Designing a nanobody against a multiubiquitin domain-containing protein

This site asks a binder to handle several kinds of chemistry at once: a strand bearing aromatic and acidic side chains, a helix that mixes polar groups with a phenylalanine, and a highly charged stretch near the amino terminus. Covering nonpolar surface is generally favorable, but any polar group buried along with it needs a partner to replace the water it loses. The target is a multiubiquitin domain-containing protein from Prolixibacteraceae, and the binder is a nanobody. All structures here, and all verdicts on whether binding rises, falls or holds, are computed rather than measured.

Target sequence: MENLNKKDHENHGKDTKKILIEGTLYEWGEEKISFAQVITFRYGSYDPSKTYSVSYEDGPKDNREGILKAGQSVYIKNKMIFHATGGYKS

Starting nanobody: QVQLQESGGGLVQAGGSLRLSCAASGRTFGILGMGWFRQAPGKEREFVAAILLLDGDTKYVDSVKGRFTISRDNSKNTVYLEMNSLKPEDTAVYYCGASRVYSSGFYLEDYYDYWGQGTQVTVSS

Predicted complex (target, then binder):
């Protein structure tokens, strides 16, 4: 069977990575994930007036582990792990 | 393990309006994108409109911009396609698709792993 597909900006299939957010696996098709997205996936919504904490591990070479701060995004890697907890007051 | 049920199709005169619904049931946790495609007789299925359920980002094919609106209900298990100013060239079977992937490529047919049975929309001139 021959495949004559050529690379283009869309690729003819989904190019995704699997990431874990508090033990739940998601298929993520973007290069980055934001603090707000991690919280939204963890809790179903994001309330900016509240304090949350996000950390990650098994990330890309330049950011293998660390803290993701509000308003920030990080590049992801396949099987990257995110931990998220809800704050109490802002 | 996700079932999609389309409804709201029918026959309408040109210039009229229809509202399509697509309800997802079964294992709907983690559905992140839903969209509408259509297939006219003798043609390939083409993208119409889609939405990323988490943040509400939408995309439309150019021929329907300003006339069609995709939206979601609060549960994020049902999407709607409001179709206004309908034209005979909008005649097709409309299919709902769903995916567990978060991606800006949600306009591509290969993005969707679950499909409904389709609902006929016929626009008479």
């Amino acid at each position: 069977m021959e495949n004559l597909n050529k690379k283009d900006h869309e690729n003819h299939g989904k190019d995704t990575k699997k990431i874990l957010i508090e033990g739940t696996l998601y298929e993520w098709g973007e290069e980055k994930i934001s603090f707000a997205q991690v919280i939204t996936f963890r809790y179903g919504s994001y309330d900016p007036s509240k304090t949350y904490s996000v950390s990650y591990e098994d990330g890309p070479k330049d950011n293998r582990e660390g803290i993701l701060k509000a308003g920030q995004s990080v590049y992801i890697k396949n099987k990257m792990i995110f931990h998220a907890t809800g704050g109490y007051k802002s | 393990q996700v079932q999609l049920q389309e409804s709201g199709g029918g026959l309408v005169q040109a210039g009229g309006s229809l509202r399509l619904s697509c309800a997802a049931s079964g294992r709907t946790f983690g559905i992140l994108g839903m969209g509408w495609f259509r297939q006219a007789p003798g043609k390939e299925r083409e993208f119409v409109a889609a939405i990323l359920l988490l943040d509400g980002d939408t995309k439309y094919v150019d021929s329907v911009k300003g006339r069609f609106t995709i939206s979601r209900d609060n549960s994020k298990n049902t999407v709607y396609l409001e179709m206004n100013s309908l034209k005979p060239e909008d005649t097709a079977v409309y299919y709902c698709g769903a995916s567990r992937v978060y991606s800006s490529g949600f306009y591509l047919e290969d993005y969707y792993d679950y499909w409904g049975q389709g609902t006929q929309v016929t626009v008479s001139s």

Numbering runs sequentially along each chain, without an antibody scheme. At the start, the binder's Leu32 in CDR1 rests against target Phe41, and Leu54 in CDR2 against target Thr40 and Phe41. In CDR3, Val101, Tyr102 and Ser104 engage the target from Glu27 to Glu30. Each round makes replacements in the current lead and is compared with it.

Round 1 tries V101N/Y102R/Y107N, all in CDR3. Val101 lies against target Glu27, Tyr102 pairs its backbone with target Glu27 and Gly29 while contacting Trp28 and Glu30, and Tyr107 has no stable partner. Predicted binding is greatly reduced, and the variant cannot be placed reliably. Trading so much nonpolar surface for polar groups is a plausible cause.

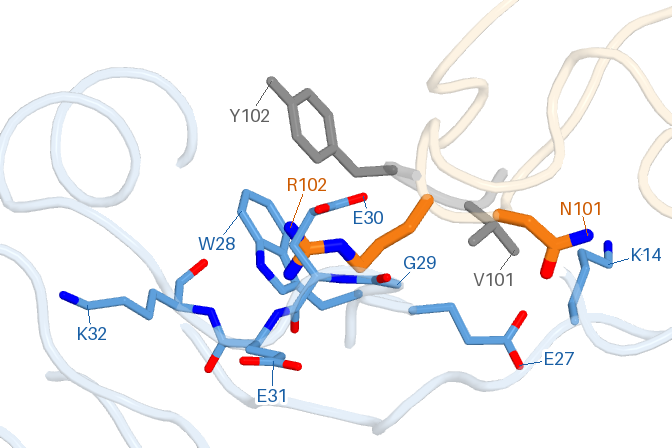
Y102R/V101N overlaid on the earlier pose, with old side chains gray, new ones orange, and target residues, including Glu27, Trp28 and Glu30, blue. Only one of the repeated predictions is pictured each time, with dashes for its possible hydrogen bonds; some don't hold up in repeat predictions, and the text doesn't count them.

Round 2 makes Y102F/S103D/S104L. Beside Tyr102, Ser103 grazes target Gly29 and Glu30, and Ser104 hydrogen-bonds to Glu30 through both backbone and side chain. The variant ranks far worse, with no dependable binding geometry. Removing hydroxyls while bringing a carboxylate near a glutamate may be responsible.

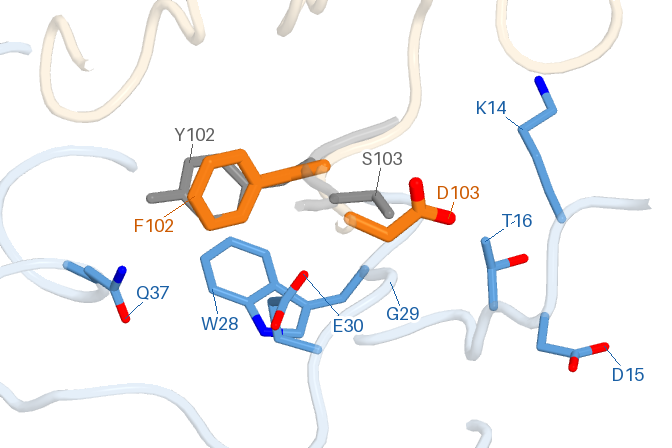
Y102F/S103D overlaid on the earlier pose, near target Trp28, Glu30 and Gln37.

Round 3 tests S103T/G105R/D110E in CDR3. Ser103 and Asp110 only brush the target, the latter at His12, and Gly105 has no lasting contact. Predicted binding is improved, and this becomes the current lead. In a shifted pose, Arg105 forms a salt bridge with target Asp15 and Tyr102 gains a hydrogen bond to target Gln37. Thr103 and Glu110 remain marginal, so the new charge pair is an attractive explanation, though it is not isolated.

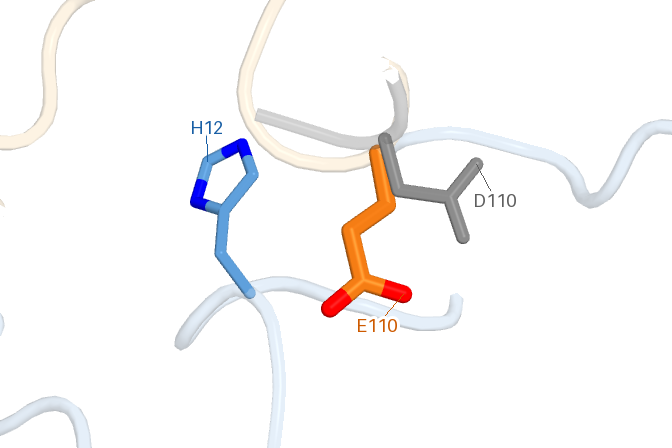
D110E beside target His12, with the old binder overlaid on the new pose.

Round 4 introduces F29S/T103S/R105G. The binder's Phe29, in CDR1, leans on target Thr24, Thr103 skims target Gly29 and Glu30, and Arg105 pairs with target Asp15. This is a poorer predicted binder. Ser103 settles against target Gly29, but the Thr24 contact and salt bridge disappear, and binder Tyr111 leaves target His12. Those losses probably outweigh the gain.

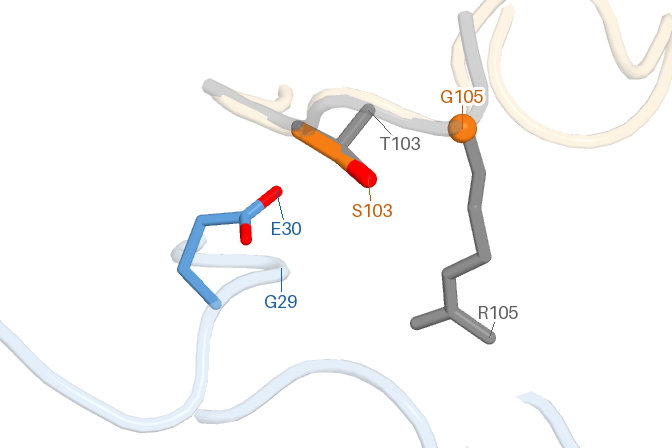
T103S/R105G near target Gly29 and Glu30, shown in the new pose.

Round 5 combines F29N/D55N/Y102K. Phe29 contacts target Thr24, Asp55 in CDR2 lightly meets target Gln37, and Tyr102 now reaches target Gln37 and Phe41 besides its original partners. The design ranks far worse, and its placement is uncertain. Lysine may be a poor substitute for a broad ring, although binder position 29 loses a ring too.

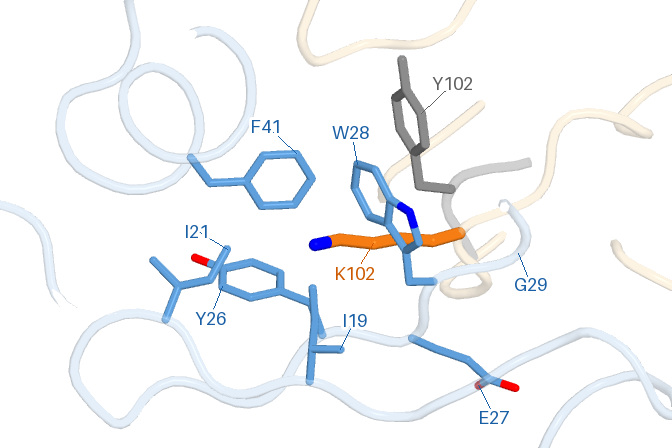
Y102K overlaid on the earlier pose, among target Tyr26, Glu27, Trp28 and Phe41.

Round 6 makes F29K/G30N/R105Y. Phe29 and Arg105 engage target Thr24 and Asp15 respectively, while binder Gly30 has no regular partner. Predicted binding is greatly improved, and all three replacements are carried forward. The pose moves: Lys29 both lies against and hydrogen-bonds to target Thr24, Asn30 skirts target Thr24 to Tyr26, and Tyr105 rests on target His9. Leu54 extends its contact to target Trp28 and Gln37, and Tyr111 trades target His12 for Lys14. Lysine plausibly suits threonine by offering both a hydrocarbon stem and a hydrogen-bond donor, but the fuller seating of Leu54 may matter as much.

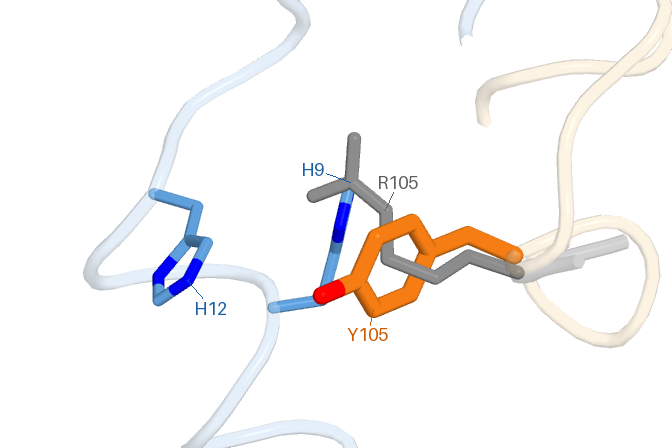
R105Y near target His9 and His12, shown in the new pose.

Round 7 tries N30D/L54Q/Y105L. Asn30 sits lightly by the target strand, Leu54 nestles among target Trp28, Gln37, Thr40 and Phe41, and Tyr105 meets target His9. The result is a much poorer predicted binder with no settled pose. Putting an amide into leucine's partly aromatic surroundings is a likely cost.

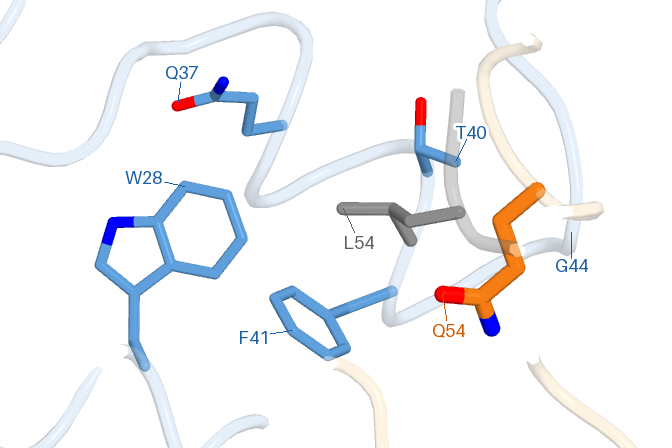
L54Q among target Trp28, Gln37, Thr40 and Phe41.

Round 8 tests K29F/Y105K/E110D. Lys29 bonds to target Thr24, while target His9 receives Tyr105's packing and a hydrogen bond from Glu110. The variant ranks far worse. Phe29 keeps only the packing on Thr24, Lys105 and Asp110 scarcely reach target Gly13 and His12, and binder Leu108 leaves His9. Leu54 also loses target Trp28 and Gln37, suggesting a loosening across the interface.

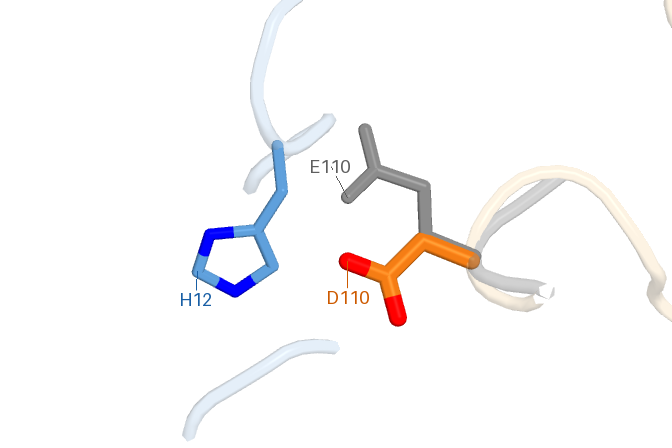
E110D beside target His12, shown in the new pose.

Round 9 uses T103S/Y105K/E110D, changing the same partners of target His9 along with the lightly engaged Thr103. Predicted binding is sharply reduced. Ser103 contacts target Gly29, but Lys105 and Asp110 find no stable partners, and the shifted binder loses Lys29's hold on target Thr24 and Leu54's on target Trp28. The replacements shared with round 8 are the natural suspects, perhaps because aspartate reaches less far and lysine lacks a ring.

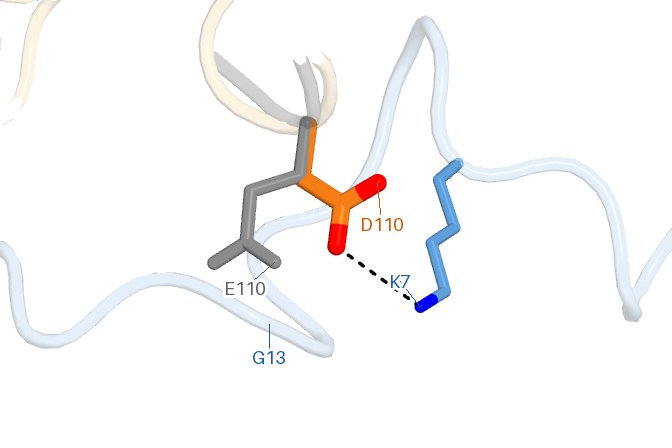
E110D with target Lys7 and Gly13, shown in the new pose.

Round 10 makes D57I/Y105R. Asp57 in CDR2 has no consistent contact, and Tyr105 lies on target His9. This design ranks better and becomes the current lead. As the pose adjusts, Arg105 regains the salt bridge to target Asp15, Arg100 bonds to the backbone of target Lys7, and Val101 and Tyr111 meet target His12. Leu108 and Tyr111 release target His9 and Lys14, respectively. Ile57 remains unengaged, so contacts do not explain any part it plays. The return of arginine suggests that round 6 owed more to its CDR1 replacements than to tyrosine.

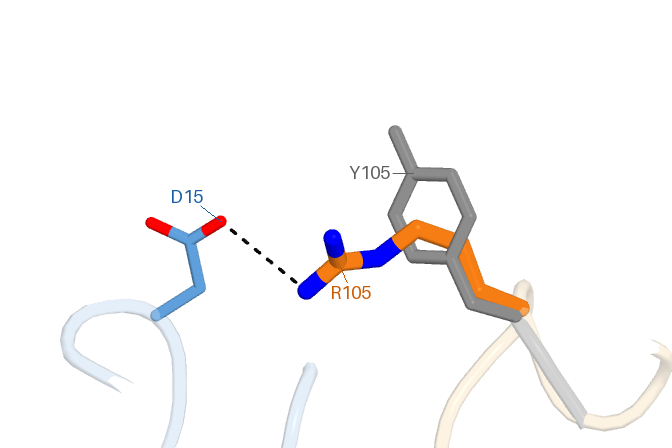
Y105R beside target Asp15, shown in the new pose.

Round 11 introduces Y102K/R105Y/D113L in CDR3. Tyr102 pairs with the target strand, Arg105 with target Asp15, and Asp113 hydrogen-bonds to target His12. Predicted binding is greatly reduced, and no reliable arrangement emerges. Since an earlier lead accommodates Tyr105, losing the Tyr102 ring or the Asp113 bond seems the larger problem.

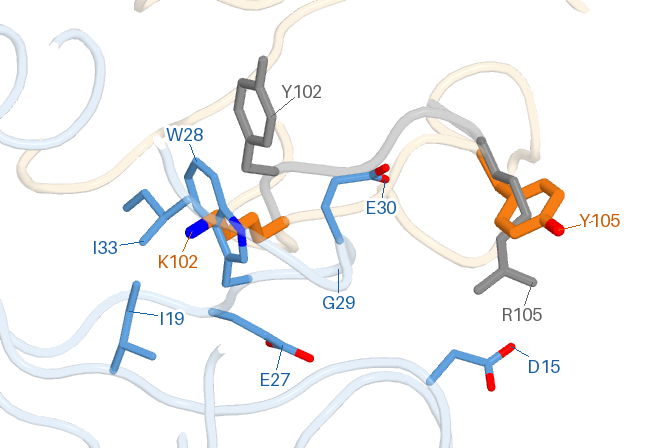
Y102K/R105Y overlaid on the earlier pose, near target Asp15, Glu27, Trp28 and Glu30.

Round 12 tries N30Q/L32S in CDR1. Asn30 brushes the target strand, and Leu32 sits against target Tyr26 and Phe41. The variant ranks far worse. Neither new side chain holds a contact, Lys29 leaves target Thr24, and Asp55 loses the hydrogen bond it makes to target Gln37 in the lead. New contacts from Arg100 to target Glu27, including a salt bridge, and from Val101 to target Thr16 do not compensate. Serine is probably too small and polar to cover the aromatic pair.

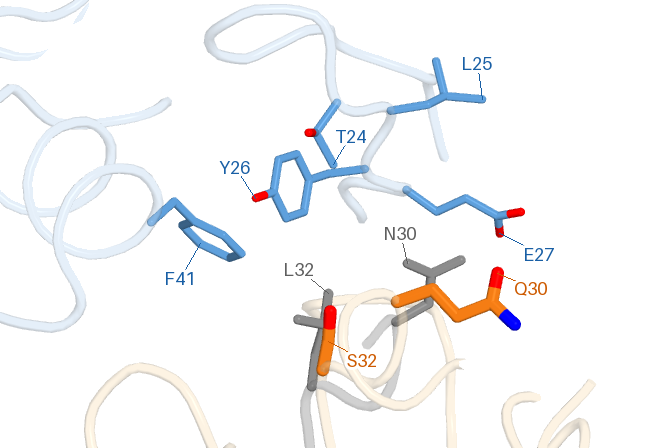
L32S/N30Q near target Thr24, Leu25, Tyr26 and Phe41.

Round 13 tests N30I/V101L/S104D. Asn30 is peripheral, Val101 touches target His12 and Glu27, and Ser104 bonds to target Glu30. This is a far poorer predicted binder. Ile30 is unengaged, Leu101 contacts target Thr16, Glu27 and Trp28, and the altered pose breaks the bonds to target Thr24 and Lys7. Asp104 keeps the backbone bond but puts its negative charge beside Glu30, so repulsion probably contributes.

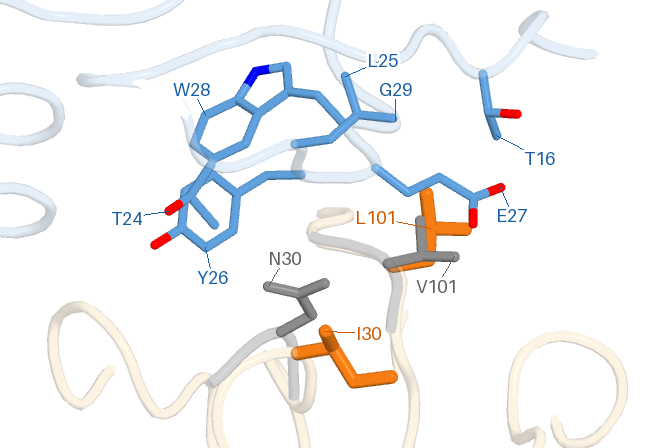
V101L/N30I with target Thr16 and the stretch from Thr24 to Gly29.

Round 14 makes L54Y/D55Y in CDR2, where Leu54 spans target Trp28 and the helix, and Asp55 bonds to target Gln37. Predicted binding is strongly reduced. Tyr54 retains only target Thr40 and Phe41, while Tyr55 lies against Gln37 and Thr40, hydrogen-bonding to the latter. Tyr102 picks up target Phe41, but the bonds to target Thr24 and Lys7 go as the binder moves. The bulky rings appear to gain local contacts at the expense of overall fit.

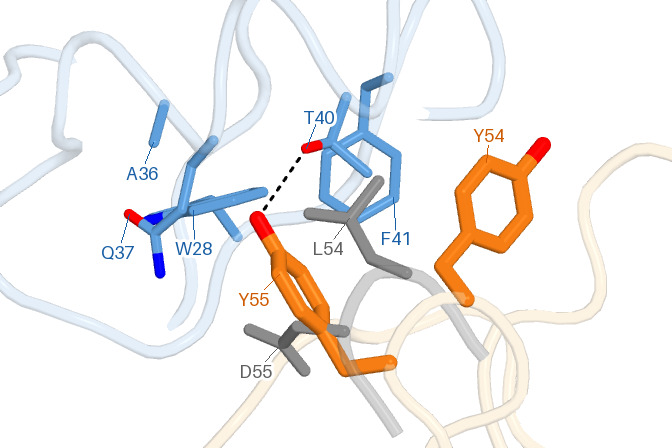
L54Y/D55Y near target Trp28, Gln37, Thr40 and Phe41.

Round 15 combines L32F/R100E/V101S. Leu32 covers target Tyr26 and Phe41, Arg100 bonds to target Lys7 and forms a salt bridge with Asp8, and Val101 meets target His12 and Glu27. The design ranks far worse and has no trustworthy pose. Charge reversal beside Asp8 is a reasonable explanation, though altered packing at the other positions could add to it.

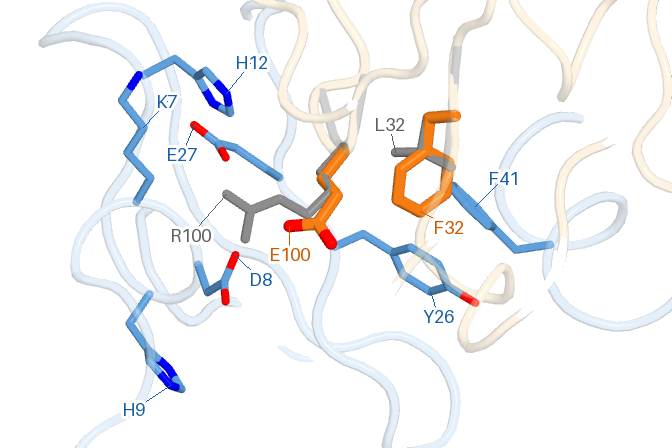
L32F/R100E overlaid on the earlier pose, near target Lys7, Asp8, Tyr26 and Phe41.

Round 16 tries N30K/L54I/Y102S. Asn30 grazes the target strand, while Leu54 and Tyr102 both count target Trp28 and Gln37 among their partners. A much poorer predicted binder results. Lys30 gains a bond to the backbone of target Leu25, but Ile54 loses Trp28 and Arg100 releases target Lys7. Ser102 preserves the backbone pairing and Trp28 contact while losing target Glu30 and Gln37, which suggests that backbone pairing needs support from well-fitted side chains.

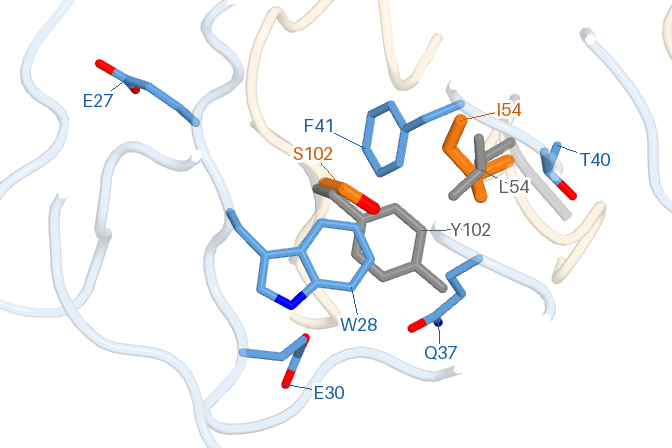
Y102S/L54I among target Trp28, Glu30, Gln37 and Phe41.

Round 17 introduces L54F/D55V/Y111G. Leu54 and Asp55 engage the target helix around Gln37, and Tyr111 in CDR3 covers target His12. Predicted binding is greatly reduced, leaving the pose unresolved. Phenylalanine may crowd leucine's seat, while valine cannot make the side-chain hydrogen bond and glycine offers no ring.

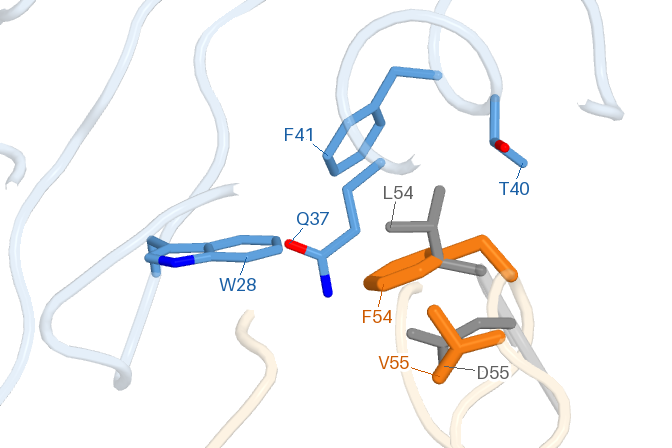
L54F/D55V overlaid on the earlier pose, near target Trp28, Gln37, Thr40 and Phe41.

Round 18 tests L32I/Y102V/Y114F. Leu32 contacts target Tyr26 and Phe41, Tyr102 links the target strand with Gln37, and Tyr114 in CDR3 just reaches target Asp8. The variant ranks far worse, without a credible placement. Although the new residues are all hydrophobic, beta-branched side chains may fit poorly at binder positions 32 and 102, and valine lacks tyrosine's reach and hydroxyl.

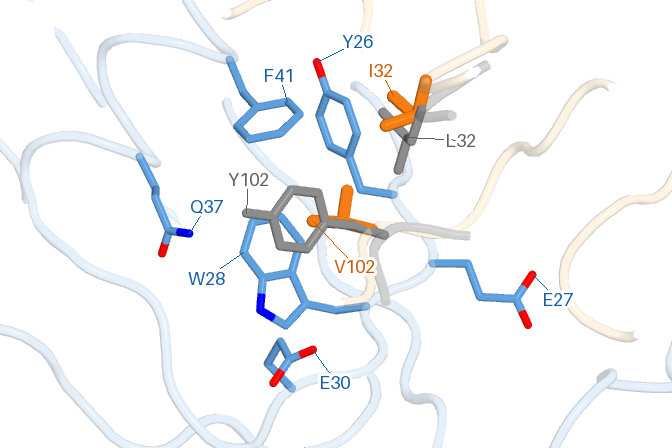
Y102V/L32I among target Tyr26, Trp28, Gln37 and Phe41.

The best design overall comes from round 10. It carries F29K/G30N/D57I/S103T/G105R/D110E relative to the start and is a far better predicted binder, with a confidently modelled interface.

Final nanobody: QVQLQESGGGLVQAGGSLRLSCAASGRTKNILGMGWFRQAPGKEREFVAAILLLDGITKYVDSVKGRFTISRDNSKNTVYLEMNSLKPEDTAVYYCGASRVYTSRFYLEEYYDYWGQGTQVTVSS

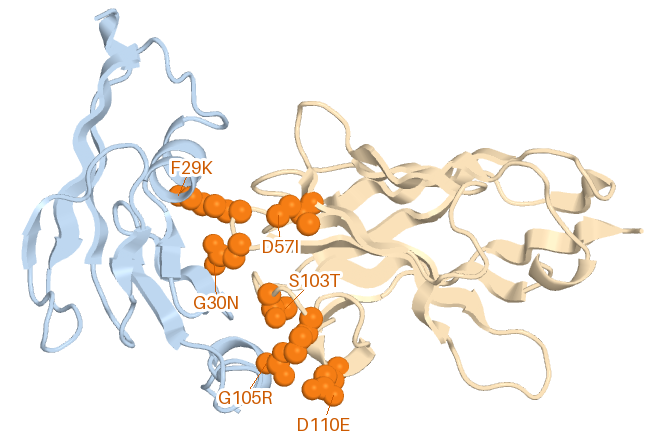
The whole final complex, with the target pale blue, the binder pale orange, and side chains that differ from the start as orange spheres.

Because replacements always come in groups, preferences at single positions are inferences. At the center, the predictions favor a tyrosine at binder position 102, pairing its backbone with target Glu27 and Gly29, lying against Trp28 and Glu30, and hydrogen-bonding to Gln37. They favor leucines at positions 32 and 54 to cover the target's Tyr26, Trp28 and Phe41, a compact valine at 101, and a small hydrogen-bond donor, serine, at 104 for target Glu30.

Around this center, the predictions favor polar partners with the right reach: Lys29 for target Thr24, Asp55 for target Gln37, and Arg100 and Arg105 for target Asp8 and Asp15. The binder's Tyr111 and Asp113 attend to target His12, and its framework Lys76 bonds to the backbone of target Gly44. They disfavor designs that replace Tyr102, make either leucine polar, aromatic or beta-branched, or put acidic side chains at binder positions 100 and 104, where the target already presents a negative charge.